Interviewer: The target is an HTH arsR-type domain-containing protein from Streptomyces, possibly just one domain of it: MHAVQEPPDVVFLPVRTTTAPFEDAEVGAMVAMLKTLGGPIRVRLLQTLALQELSVGELTERVGVHYAAVSQSLTRLRAAGLVTARRSGNRLLYRTTNPHLPSLLATVLHLAAHAAPPEPDNLRDHH

The starting binder is a nanobody, numbered sequentially along its chain: QVQLQESGGGLVQAGGSLRLSCAASGNSVRLAVIGWYRQAPGKEREFVAAILINGFAGYADSVKGRFTISRDNAKNTVYLQMNSLKPEDTAVYYCASGNRLYWGQGTQVTVSS

Backbone model:
């Protein structure tokens, strides 16, 4: 697949008719991505990194959680290909890798703002 | 495909203010985040500020409290209000979008002491 000759950082999925059901493998990949995105620390890290490259220490300060939680979350995001790190002098700076991610986060926020209020004690974010 | 056009640069005395504008057009996914970067002669391009389409913004430590980024989504325009300018703020200022895939041509800001 890839009927597209665009640069590597712009990816078109194979064109199927919009009426075709997703294949099982596509659904599995979508669910895995949603699970990766579905933690409150990970959402805050991605939102922050969408704006600027930052070190773990800077992210810890900005997000307001312990270093270990930030480091664990970055490891998971890096394994999923959503962030990368580069060395700049003595610092390791993280950044997001996917140009669609900021738009996705904004869309999910919009959906949450226009959904019915959640019932008390019925939804919890995972850590 | 994104087009970005900066304006509002110029010469200003230290302590003064300038407001930069970045007019953006093109693919809305790639315009979800727009940022300002600057490059002084002989230095690497550095992050200044960025803003998401919902208004969430972030700043480099060197400009916090002095610069304010905002956006007008109806006009597809992002603004950088620069107050309390210092000579070290002298640079060409670029706006960028699409995870820094698209860049404007830049606008010169010169802060005289």
């Amino acid at each position: 697949m890839h009927a597209v000759q665009e640069p590597p950082d712009v990816v078109f999925l194979p064109v199927r008719t919009t009426t075709a059901p997703f294949e099982d493998a596509e659904v599995g990949a979508m669910v895995a991505m949603l699970k990766t995105l579905g933690g409150p620390i990970r959402v805050r890290l991605l939102q922050t990194l969408a704006l600027q490259e930052l070190s773990v220490g800077e992210l810890t300060e900005r997000v307001g959680v312990h270093y270990a939680a930030v480091s664990q979350s970055l490891t998971r995001l890096r394994a999923a290909g959503l962030v990368t790190a580069r060395r700049s002098g003595n610092r390791l700076l993280y950044r997001t890798t996917n140009p669609h991610l900021p738009s996705l986060l904004a869309t999910v926020l919009h959906l949450a703002a226009h959904a019915a209020p959640p019932e008390p004690d019925n939804l919890r974010d995972h850590h | 495909q994104v087009q970005l056009q900066e304006s509002g640069g110029g010469l200003v005395q230290a302590g003064g203010s300038l407001r930069l504008s970045c007019a953006a057009s093109g693919n809305s996914v790639r315009l979800a985040v727009i940022g300002w970067y600057r490059q002084a002669p002989g230095k690497e391009r550095e992050f200044v500020a960025a803003i998401l389409i919902n208004g969430f913004a972030g700043y480099a430590d060197s400009v916090k409290g002095r610069f304010t980024i905002s956006r007008d989504n109806a006009k597809n325009t992002v603004y950088l209000q620069m107050n309390s300018l210092k000579p070290e703020d002298t640079a060409v200022y670029y706006c960028a979008s699409g995870n820094r895939l698209y860049w404007g041509q830049g606008t010169q800001v010169t802060v005289s002491s």

Where do they meet?

Designer: Mainly on the target's helical stretches around Leu51 and Pro102, and the loop holding Pro99. The binder's CDR1 lies against target residues 99 to 103, CDR2 covers Leu51, and CDR3 reaches Thr96. All structures and changes in binding here are computed, not measured.

Interviewer: What happens with aspartate in place of Asn54 and glutamate in place of Tyr59, both in the binder's CDR2?

Designer: Predicted binding is improved, and this variant becomes the reference. Asn54 rests on target Leu109, whereas aspartate only grazes it, Gln47 and Ala106. Position 59 skims target Gln52 and Arg62 either way. Negative charge near that arginine may help, but neither mutation is isolated.

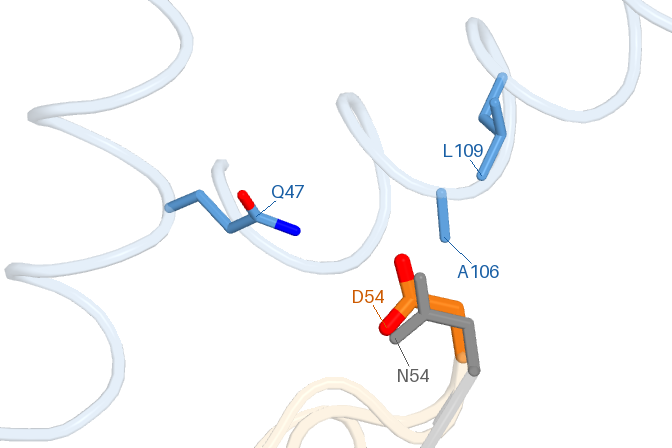
Aspartate in place of Asn54 near target Gln47, Ala106 and Leu109, with the old side chain gray, the new orange and the target blue. Dashes in these pictures mark polar contacts in a single prediction; only those that persist from model to model count as bonds in the text.

Interviewer: And alanine in place of Val33, in CDR1?

Designer: A predicted loss. Valine sits against target Pro102, and with alanine no reliable pose emerges. Trimming that nonpolar contact may be costly in this setting.

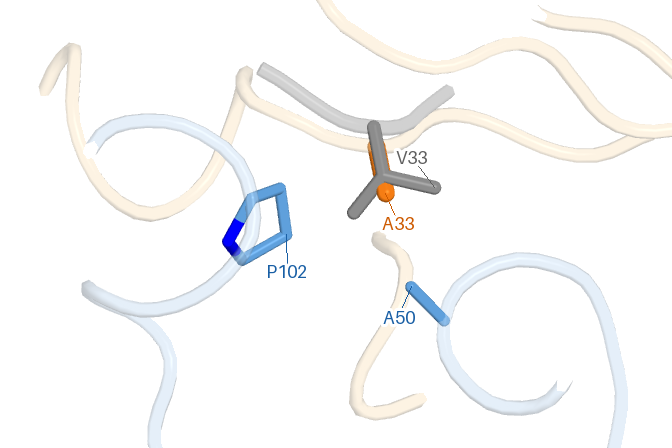
Alanine in place of Val33, with target Ala50 and Pro102.

Interviewer: What about histidine in place of Val33, with glutamine in place of Phe56 in CDR2?

Designer: Predicted binding is greatly reduced, and the placement becomes uncertain. Valine's contact with target Pro102 and phenylalanine's with Gln47 and Leu51 both pass to more polar groups, which probably suit these surfaces poorly.

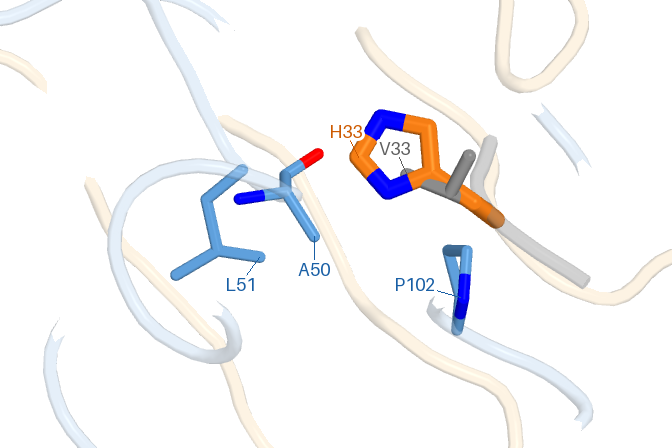
Histidine in place of Val33, overlaid on the reference pose, with target Ala50, Leu51 and Pro102.

Interviewer: Phenylalanine in place of Leu52 and leucine in place of Ile53, in CDR2?

Designer: That variant is inferior by the score. Leu52 lies on target Ala50 and Leu51, but the ring goes to Leu105 and Ala106, while position 53 still just brushes Ala106. The binder shifts: its Val33 gains target Leu51 and its Val29 loses His100. The ring may be too bulky for the original fit.

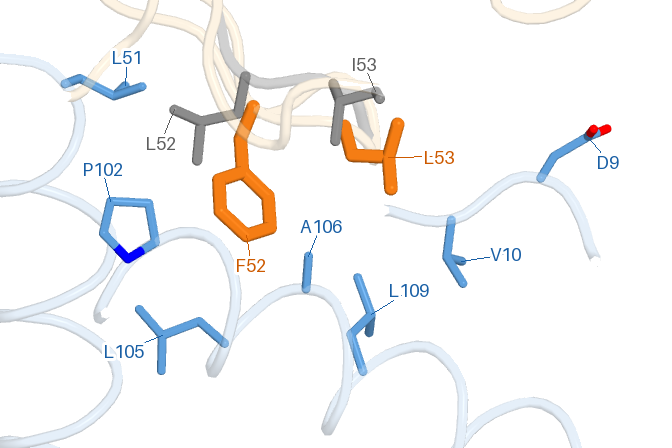
Phenylalanine in place of Leu52 and leucine in place of Ile53, with target residues including Leu51, Leu105 and Ala106.

Interviewer: How does glutamine in place of Val29, in CDR1, fare?

Designer: Predicted binding is reduced, with no dependable pose. Valine leans on the ring of target His100, a job that a longer, polar side chain may do less well.

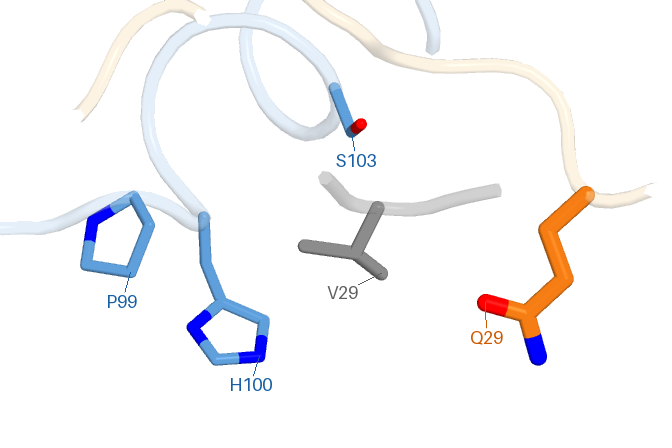
Glutamine in place of Val29, overlaid on the reference pose, with target Pro99, His100 and Ser103.

Interviewer: And lysine in place of Ile53?

Designer: A large predicted loss, leaving the pose unresolved. Isoleucine hardly touches target Ala106, so lost contact explains little. A charge may be unwelcome there, or isoleucine may support the loop.

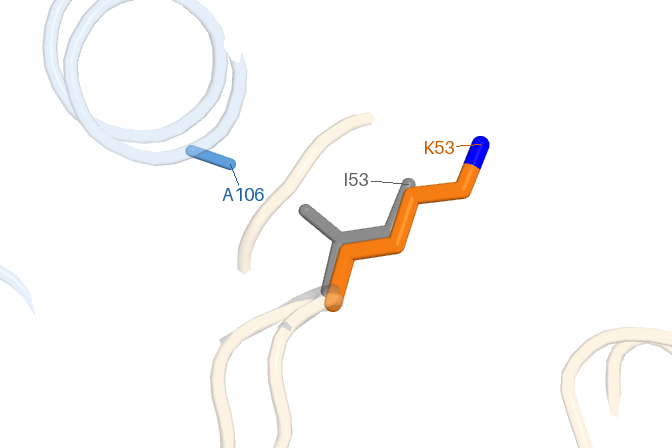
Lysine in place of Ile53, overlaid on the reference pose, with target Ala106.

Interviewer: What does glutamate in place of Leu101, in CDR3, do?

Designer: It gives a predicted gain and is carried forward. Neither side chain contacts the target consistently, so the contacts offer no explanation.

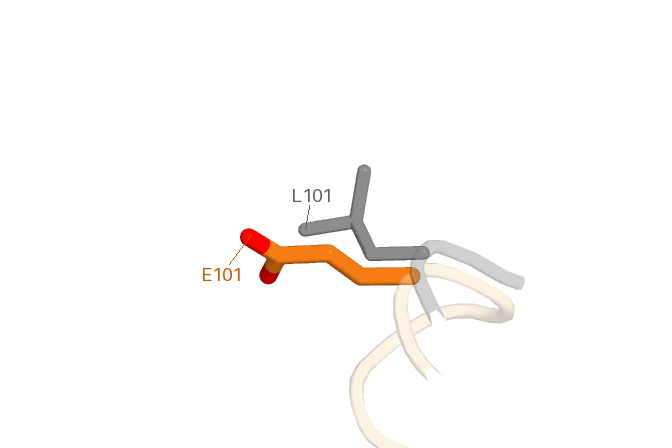
Glutamate in place of Leu101, with no target residue close enough to draw.

Interviewer: Leucine in place of Phe56?

Designer: Predicted binding is reduced. Leucine still meets target Gln47 and Leu51, and binder Asn99 even gains a hydrogen bond to Thr96. The broad aromatic face presumably covers this patch better.

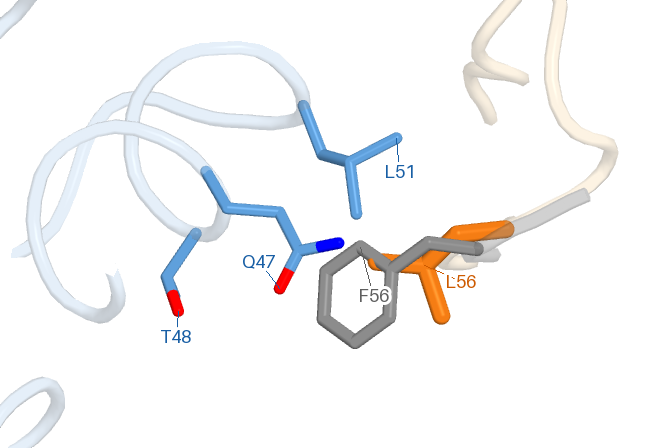
Leucine in place of Phe56, with target Gln47, Thr48 and Leu51.

Interviewer: Threonine in place of Ser28, in CDR1?

Designer: Predicted binding is essentially unchanged, so the reference stays. Neither residue holds on to the target. Elsewhere, binder Leu52 picks up target Ala50 and binder Arg100 forms a salt bridge with Glu53, without evident benefit.

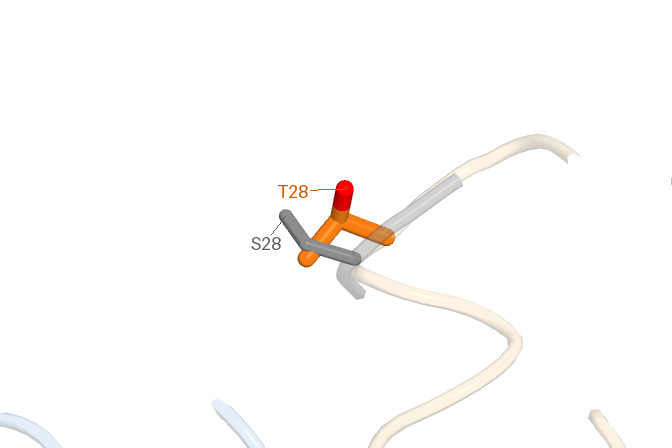
Threonine in place of Ser28, with no target residue within drawing range.

Interviewer: What about tyrosine in place of Gly58 in CDR2, and tyrosine in place of Arg100 in CDR3?

Designer: That is far inferior by the score. Gly58 barely reaches target Leu51, while its replacement presses on Thr48 and Arg62. Tyr100 removes a like charge near target Arg95 but finds no steady partner. The binder moves, gaining contacts at target Gln47 and Leu51 as CDR1 loses others at Pro99, His100 and Pro102. Bulk at 58 may lever it out of position.

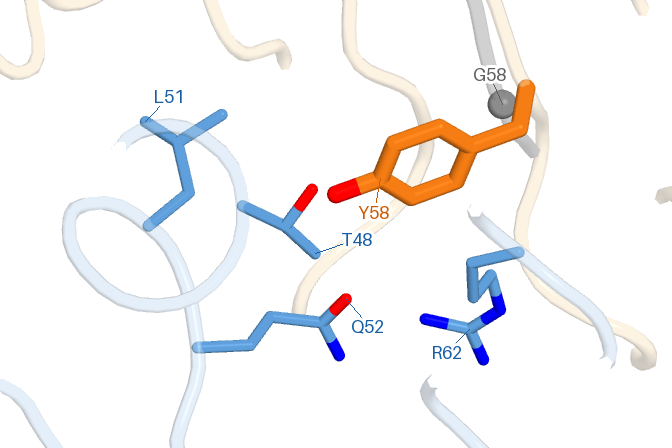
Tyrosine in place of Gly58, the old binder overlaid on the new pose, with target Thr48, Leu51, Gln52 and Arg62.

Interviewer: And leucine in place of Ala32, in CDR1?

Designer: Predicted binding is sharply reduced, and no trustworthy pose remains. Alanine's methyl group fits against target Pro102 and Ser103, where there is probably no room for leucine.

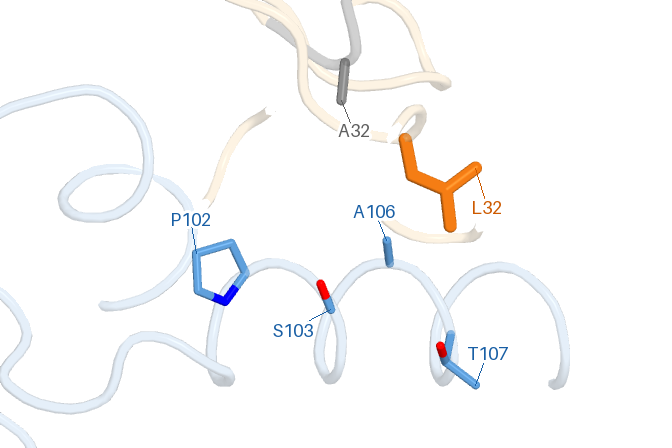
Leucine in place of Ala32, with target Pro102, Ser103, Ala106 and Thr107.

Interviewer: Asparagine in place of Arg30 in CDR1, plus asparagine in place of Leu52?

Designer: A large predicted loss, with the binder's position in doubt. Arg30 lies along target Pro99 and Leu52 on Leu51. Short polar amides likely make poor partners for these hydrocarbon surfaces, though either mutation could be responsible.

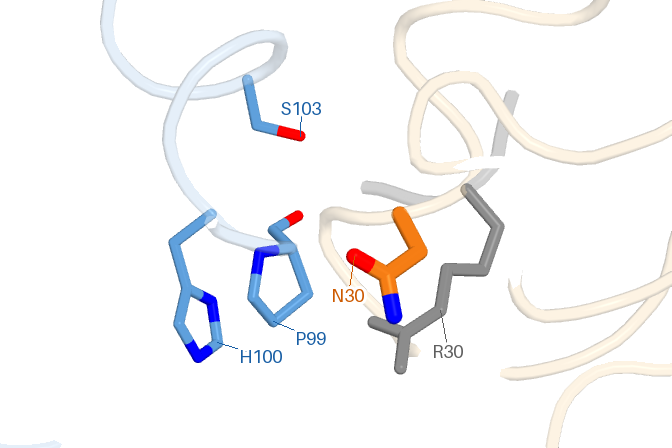
Asparagine in place of Arg30, with target Pro99, His100 and Ser103.

Interviewer: Arginine in place of Phe56, with serine in place of Asn99 in CDR3?

Designer: Predicted binding is much reduced, without a convincing pose. A charge replaces the ring on target Gln47 and Leu51, and shorter serine may miss Asn99's hydrogen bond to the backbone of target Thr96. Their effects cannot be separated.

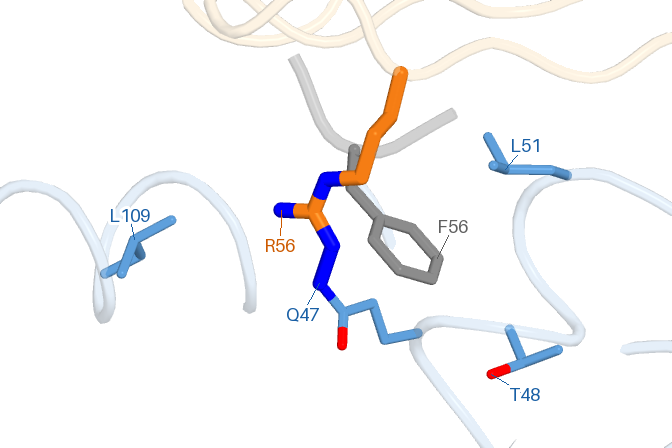
Arginine in place of Phe56, with target Gln47, Thr48, Leu51 and Leu109.

Interviewer: How about leucine in place of Arg30, with alanine in place of Val33?

Designer: This variant is superior by the score and becomes the reference. Both positions keep their partners, target Pro99 and Pro102 respectively, and binder Leu52 adds Ala50. Leucine plausibly suits the proline ring better than arginine does. Alanine alone was a predicted loss on an earlier reference, so its effect seems to depend on context, but leucine is never tested alone.

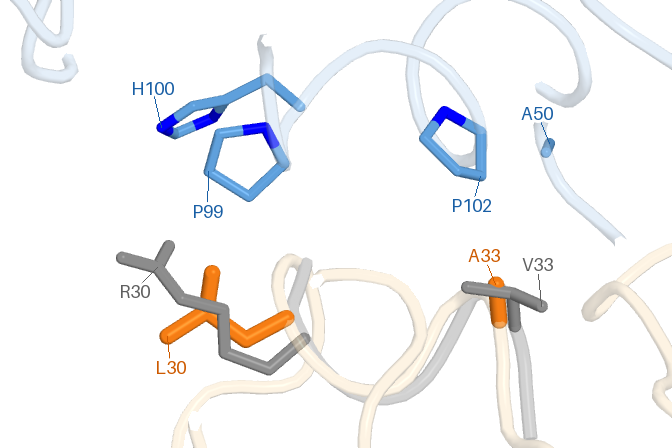
Leucine in place of Arg30 and alanine in place of Val33, with target Ala50, Pro99, His100 and Pro102.

Interviewer: Methionine in place of Ile34, in CDR1?

Designer: Predicted binding is improved, and the mutation is kept. Neither residue has a lasting target contact, but binder Val29 now also reaches target Ser103. Methionine may act indirectly by adjusting the loop.

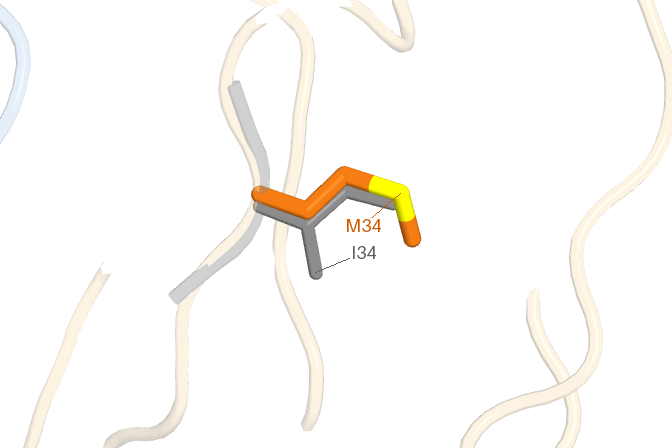
Methionine in place of Ile34, with no target residue near enough to show.

Interviewer: Glycine in place of Leu30, and serine in place of Gly98 in CDR3?

Designer: A large predicted loss. Position 30 lets go of target Pro99, while serine settles against that proline, which Gly98 only grazed. Binder Val29 trades target Ser103 for Pro99, Leu52 gains Pro102, and Asn99 loses its hydrogen bond to the Thr96 backbone. The new contacts apparently cannot replace the old.

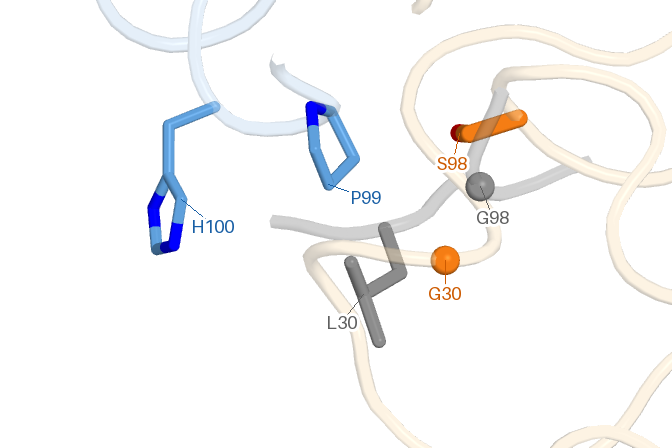
Glycine in place of Leu30 and serine in place of Gly98, with target Pro99 and His100.

Interviewer: And glycine in place of Ala33, with aspartate in place of Leu52?

Designer: Far inferior by the score, with no settled pose. Glycine removes the methyl on target Pro102, and aspartate puts a charge where leucine covered Ala50 and Leu51. Both plausibly erode the nonpolar interface.

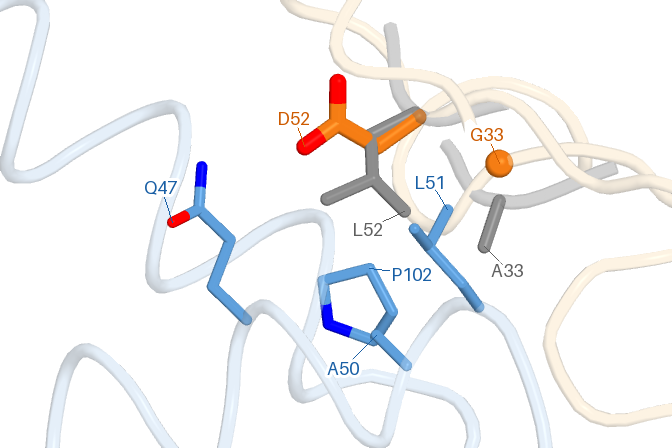
Aspartate in place of Leu52 and glycine in place of Ala33, overlaid on the reference pose, with target Gln47, Ala50, Leu51 and Pro102.

Interviewer: Which design comes out best overall?

Designer: The one carrying Leu30, Ala33, Met34, Asp54, Glu59 and Glu101. Its predicted binding is greatly improved over the start, and its modelled interface is confident: QVQLQESGGGLVQAGGSLRLSCAASGNSVLLAAMGWYRQAPGKEREFVAAILIDGFAGEADSVKGRFTISRDNAKNTVYLQMNSLKPEDTAVYYCASGNREYWGQGTQVTVSS

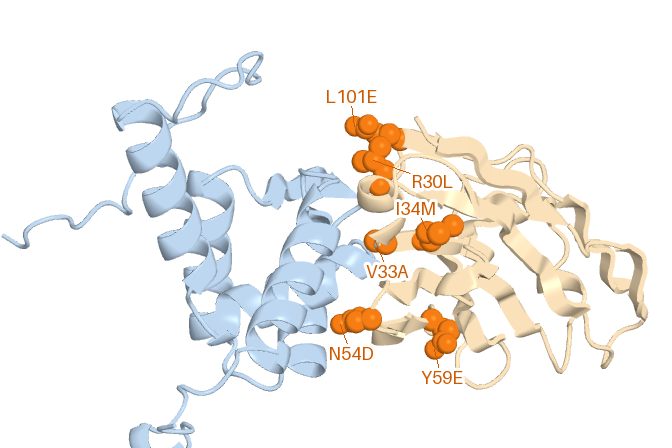
The whole final complex, target pale blue and binder pale orange, with side chains that differ from the start as orange spheres.

Interviewer: So what does this target want from a binder?

Designer: The predictions favor close nonpolar contact on two patches. Against target Pro99, His100, Pro102 and Ser103, the binder uses Val29, Leu30 and a small Ala32, with Ala33 favored only alongside Leu30. Around target Leu51, it uses Leu52 and aromatic Phe56, supported by Phe47 and Ala50. Binder Asn99 hydrogen-bonds to the backbone of target Thr96 and Thr97, and Arg100 pairs with Glu53, though neither is tested alone. Acidic residues at binder positions 54, 59 and 101, and methionine at 34, accompany predicted gains with little direct contact.

The predictions argue against glutamine at binder position 29, lysine at 53, bulk at 32 and anything tried in place of Phe56. On the evidence of paired mutations, they also discourage large rings at 52 or 58, polar groups at 52, and glycine at 30 or 33.